User: The target is the Holliday junction branch migration complex subunit RuvA, from the Bacteroidota/Chlorobiota group.

Target sequence: MIAYLTGKILEKKPTEVVVETNSVGFSIFMSMKTFEKLPPVGEIISLHTELIVREDSLTLYGFFTKSEKEMFILLTSVNGIGPKSAVTILSSIDSNELIEIISTSNSSLLQKFPGIGKKTAERIILELRDKVLKDSILELSIEGKIKTFNKNEAIEALVILGYNRVSSEKIISQILTQNSEMSTEDIIKIALSKLMK

Starting nanobody, numbered sequentially: EVQLVESGGGLVQAGGSLRLSCAASGSIESILYMGWYRQAPGKQRVVVASISSFGRPRYSNSVKGRFTISRDNAKNTVYLQMNSLKPEDTAVYYCWLRESLYTDYWGQGTQVTVSS

Folding the sequences together gives this model.
């Protein structure tokens, strides 16, 4: 709805600013990292924005880059991550670095962020890894032992989702026999379809 | 707008080597990935290699072990070192840059021809 704002900063308080555009003042929430980089009150700023609509509230979030906004939207789409949690994560890490962590299935590093436990970290990887990669990149192998890493991460993700480890490993091994170049998300998607039958 | 300029293509004998370069210029907000695609005559454009903003490379199986992708962040330039070239590597090679999850830019392409 409100995708972008350009206007004058009228008020600043951590981590909320009022930006005026054509005599309309917008309250915009942001990461502390973004807030600390804002110019002084009275200066013009341009922000990518996302409106979060709840039954009892409308809240506008602001970002310096499209990539940061896109990552906010993806994070908030994951069960267990609300807008405040997503902003907290983005205050701790650049969106590009977070994309790298997700794309490499680094669950242990995700768990270092406030409010992200093992289950949430595996959910983030399961739901978002392919979304942060272009479909054509999913056809590629990371140099090294990526196939072994993807197998193990897929097994752990299924176990965290409540499936039996032995059954998960057996099915994932069968899938990898058919196509050894699969991403973690592709392995999990196919395994889930087989397990849910 | 982001502009991508490839260089380094040409004719080479099988077993030879080439190094492709691609420089990005213009208003670049961020770079998630840079990489190379190729299109052989009569074929679809396919991904060859990519490299993340933190330097993690990925390769198609057909080029793994023979090609090396690298980047120079200071120059916003990506390189593809192509070794042990085969006739089936003959294609137009396109530089690719992903600025955000939904914003891609493409170069004009550079011809690579590998003779037997």

Model: Every structure and outcome here comes from computer prediction, with nothing measured in an assay.

User: How does predicted affinity change with L101K+T103E+D104Y in the nanobody?

Model: It falls sharply, leaving no reliable pose. In the starting template, CDR3's L101 packs against target E70, L74 and V132, D104 forms a salt bridge with target K134, and T103 only grazes target K66. Charging the leucine's position or losing the bridge could each hurt.

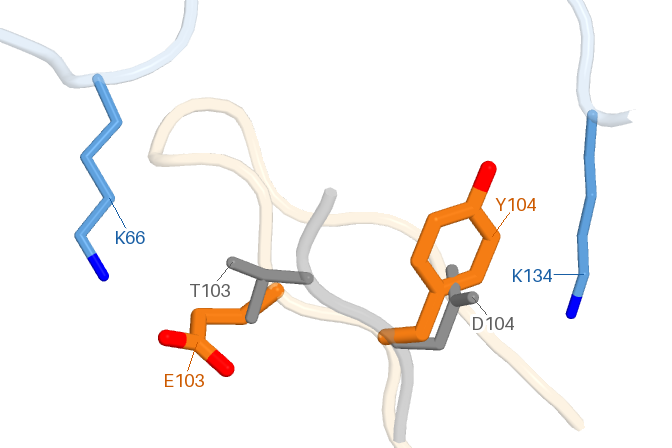
D104Y and T103E overlaid on the template's pose near target K66 and K134, with old side chains gray, new ones orange and target residues blue. Each close-up shows one of several predicted models, with close polar atoms joined by dashes; the text counts only contacts that most of the models share.

User: Is S50I+S100Q+Y102R bad news for binding?

Model: Yes, predicted binding suffers badly. In CDR3, S100 hydrogen-bonds to target E70 and Y102 rests against it, while CDR2's S50 only brushes target I137 and L140. Arginine might seem suited to a glutamate, but the variant has no dependable pose in which to check.

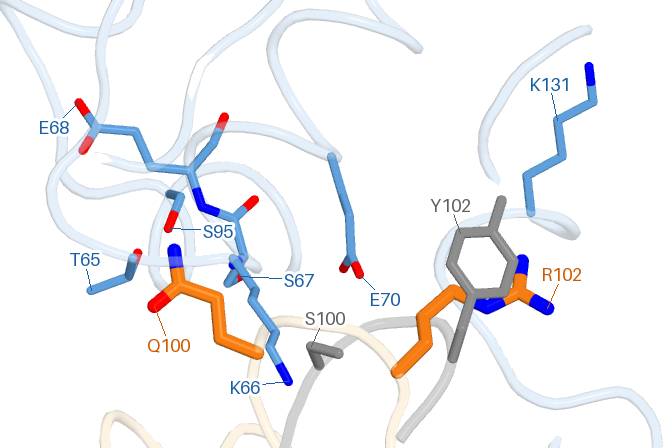
S100Q and Y102R overlaid on the template's pose around target K66, S67 and E70.

User: True or false: Y33K+R56Y+R58Q binds about as well as the template.

Model: False; it is predicted to bind far worse, and its placement is uncertain. CDR1's Y33 lies against target I137. In CDR2, R56 forms a salt bridge with target E100, and R58 lines target L140, S141 and I142. No single substitution can be blamed.

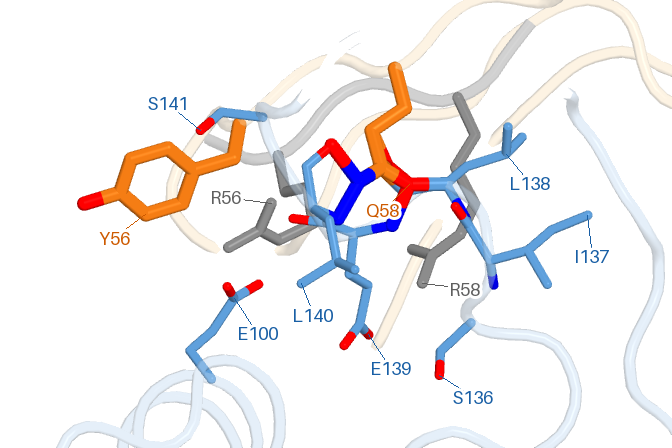
R58Q and R56Y near target E100, L140 and S141.

User: What does R58F do to predicted affinity?

Model: It drops steeply, with no trustworthy pose. Phenylalanine looks reasonable beside target L140 and I142, so the old contacts don't explain this. A rigid ring may fit this template less easily than flexible arginine.

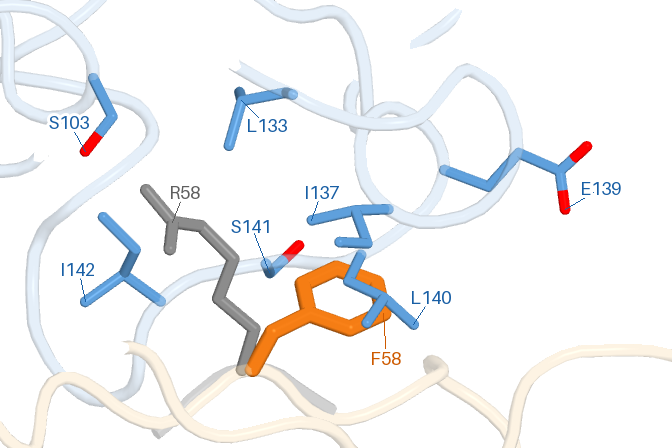
R58F overlaid on the template's pose near target L140, S141 and I142.

User: Does L101N hurt?

Model: Yes, predicted binding weakens greatly, and the pose becomes unreliable. Asparagine could still make leucine's backbone hydrogen bond to target E70, so the likelier problem is a polar amide facing hydrophobic target L74 and V132.

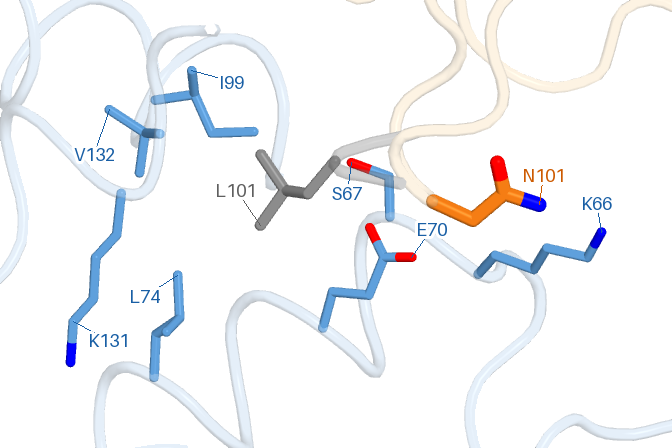
L101N overlaid on the template's pose near target E70, L74 and V132.

User: Is Y33V+F54N+R58L an even match for the template?

Model: No, its predicted binding is much weaker, without a credible pose. It removes the ring against target I137, the CDR2 ring covering target N96, E97 and E100, and the arginine along target L140. Their effects can't be separated here.

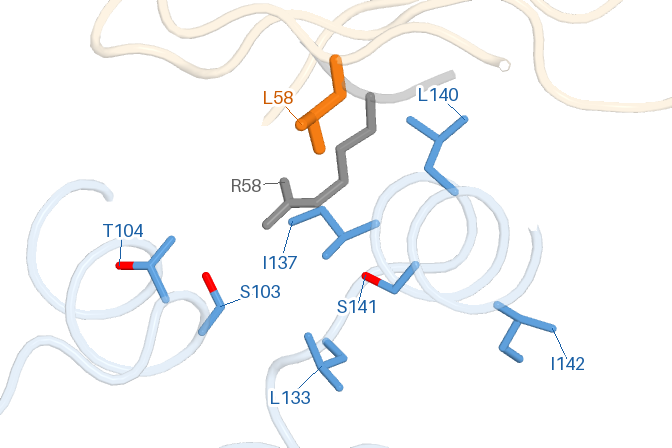
R58L near target L140, S141 and I142.

User: Describe the predicted effect of P57F+S100P+Y102F.

Model: Predicted affinity falls a long way, and no convincing pose emerges. CDR2's P57 has only marginal contact with target S141, I142 and E143. Moving proline to position 100 removes the hydroxyl that bonds to target E70 and may distort CDR3, though either accompanying substitution could contribute.

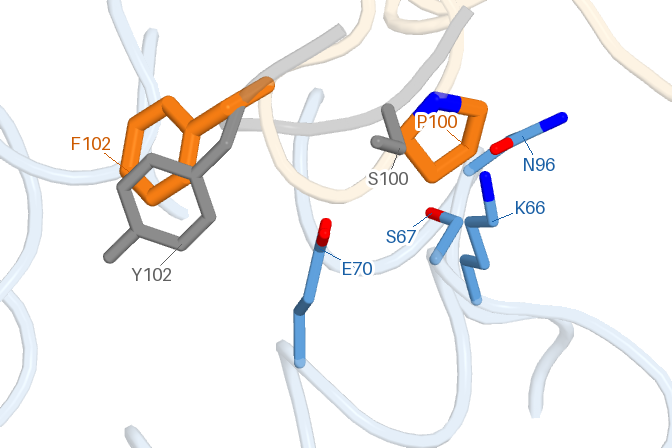
S100P and Y102F overlaid on the template's pose near target K66, S67 and E70.

User: Is Y33P a problem for binding?

Model: Yes, the model predicts a large loss and cannot place the nanobody reliably. Proline removes both the ring against target I137 and a backbone NH, so lost packing and an altered CDR1 shape are both plausible causes.

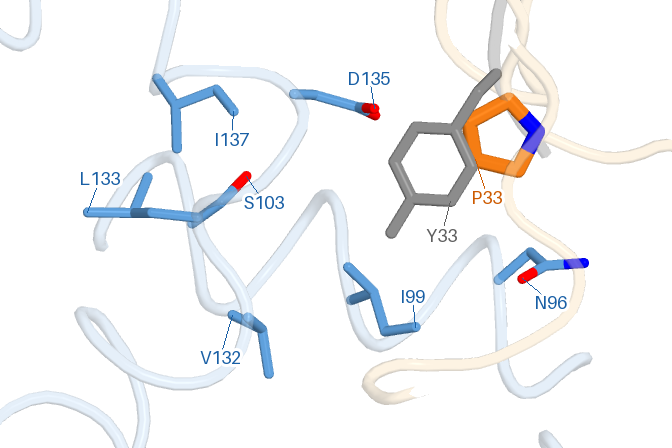
Y33P near target I99, L133 and I137.

User: True or false: Y102A leaves binding about the same.

Model: False; predicted binding is far worse, with no dependable pose. The tyrosine packs only against target E70, yet trimming it is enough. Its ring may shield that glutamate's hydrogen bonds or support CDR3's shape.

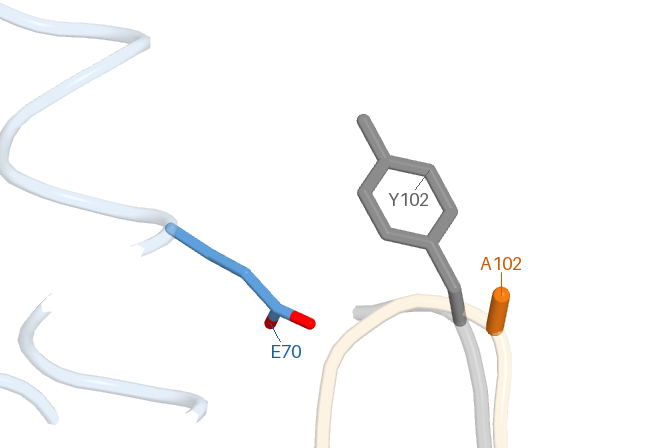
Y102A overlaid on the template's pose beside target E70.

User: Where does L32M+S100R+Y102W take predicted affinity?

Model: Far down, and the pose is uncertain. CDR1's L32 touches target N96 and I99, and methionine is a modest replacement. The other two substitutions enlarge the residues around target E70, so crowding is possible, though untested separately.

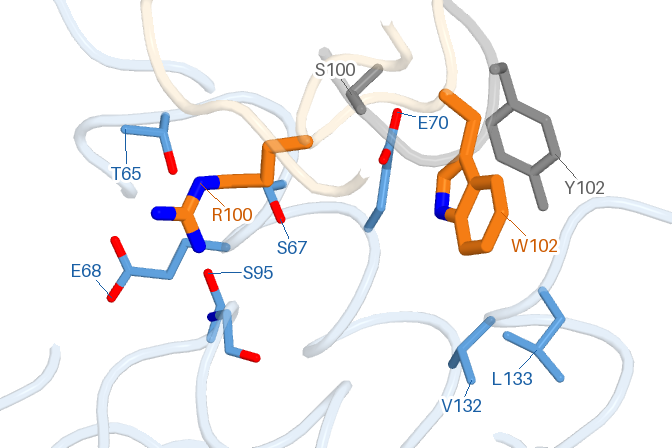
S100R and Y102W overlaid on the template's pose around target S67, E68 and E70.

User: Is L32Y+Y33F+R56T bad news?

Model: No, predicted binding rises, and this becomes the template. Y32 keeps contact with target N96 and I99 and adds S95. F33 keeps target I137 and gains I99 and L133, a hydrophobic patch that should suit a plain ring. T56 trades the salt bridge with target E100 for a hydrogen bond.

Elsewhere, binder L101 gains a backbone hydrogen bond to target K134, while binder W96 loses contact with that lysine and binder E29 loses its bonds to target H48 and K66. Broader CDR1 packing may outweigh these losses, but the credit belongs to all three substitutions together.

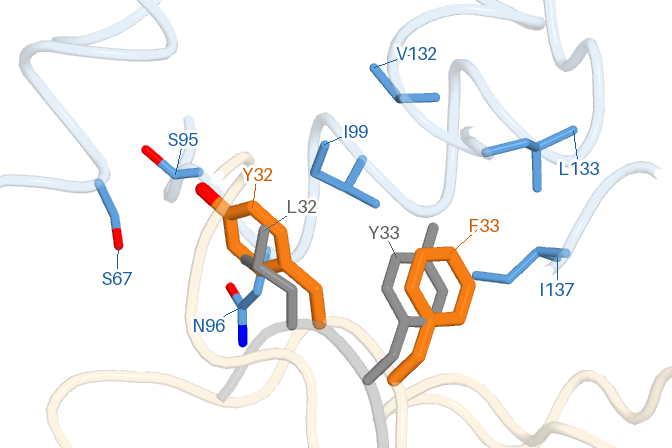
Y33F and L32Y near target S95, N96, I99, L133 and I137.

User: Does L101K bind about as well as this template?

Model: No, it is predicted to bind far worse and has no reliable pose. Lysine might pair with target E70, but it also brings charge toward target L74 and V132. Together with L101N, this suggests the position needs a hydrophobic side chain.

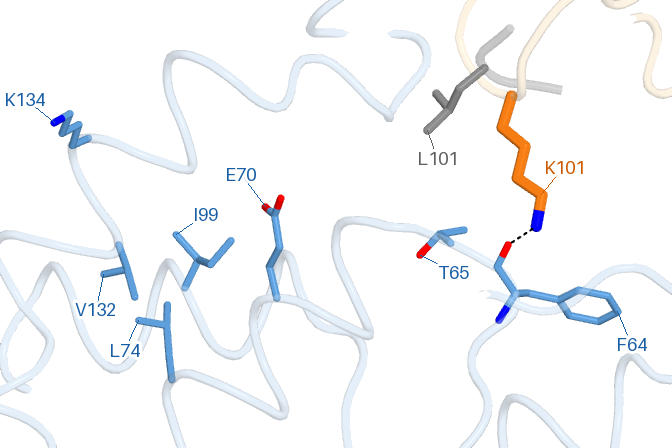
L101K near target E70, L74 and V132.

User: How does predicted affinity respond to F54G?

Model: It holds about steady, and the template keeps F54. The ring's packing on target N96, E97 and E100 gives way to a backbone hydrogen bond to E100. Binder S53 also bonds to the backbone of target N96, while binder L101 loses its bond to target K134. Such exchanges may roughly cancel, suggesting the ring is dispensable.

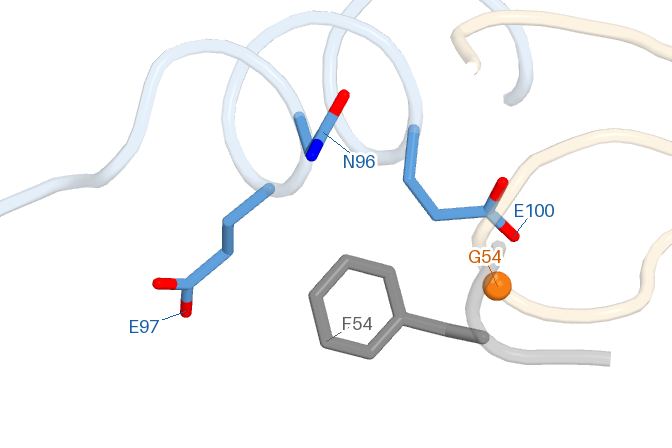
F54G beside target N96, E97 and E100.

User: Does binding suffer with S50R+F54Y+R98F?

Model: Yes, the predicted loss is large, with no convincing pose. Position 50 gains a long, charged side chain near hydrophobic target I137 and L140, position 54 gains a hydroxyl, and CDR3 loses the arginine lying along target K134. The cause remains unresolved.

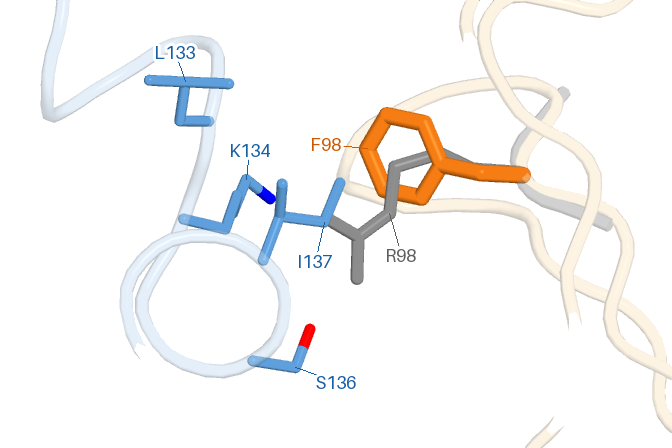
R98F overlaid on the template's pose near target L133, K134 and I137.

User: True or false: R58F on the current template binds about equally.

Model: False; it is predicted to bind better and is carried forward. Here R58 hydrogen-bonds to the backbone of target S103 and touches L140. F58 gives up that bond but packs against target S103, L133, L138, E139 and L140, leucine-rich surroundings that should suit it. The pose shifts: framework V47 gains target D135, I137 and L138, while binder F33 leaves target I137 and binder Y37 loses its bond to target S136.

The same substitution is strongly unfavorable in round 4, so its predicted benefit depends on L32Y+Y33F+R56T, perhaps because they let the ring settle differently.

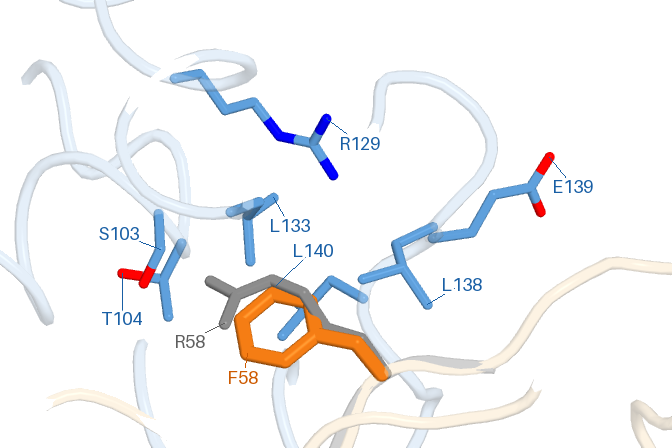
R58F, with both versions overlaid, near target S103, L133, L138 and L140.

User: Which design is best overall?

Model: L32Y+Y33F+R56T+R58F, which is predicted to bind far better than the start, with moderate confidence in its interface.

Its sequence is: EVQLVESGGGLVQAGGSLRLSCAASGSIESIYFMGWYRQAPGKQRVVVASISSFGTPFYSNSVKGRFTISRDNAKNTVYLQMNSLKPEDTAVYYCWLRESLYTDYWGQGTQVTVSS

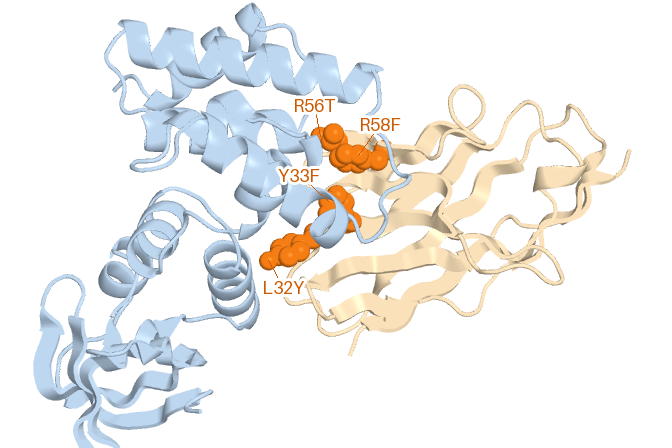
The final complex, with the target pale blue, the binder pale orange and side chains that differ from the start as orange spheres.

User: What does this target want from a binder?

Model: The predictions favor aromatic residues at binder positions 32 and 33 over target I99 and its neighbors, with phenylalanine at 58 against target L133, L138 and L140, though only alongside the accompanying substitutions. Binder S52 and T56 offer small hydroxyl groups to target E100, while position 54 tolerates glycine in the template tested.

In CDR3, they favor hydrophobic L101 against target L74 and V132, and the ring of Y102 against target E70. The hydrogen bond from binder S100 to E70 and the salt bridge from binder D104 to target K134 also persist, although neither is tested alone. They argue against polar or charged residues at 101, alanine at 102 and proline at 33.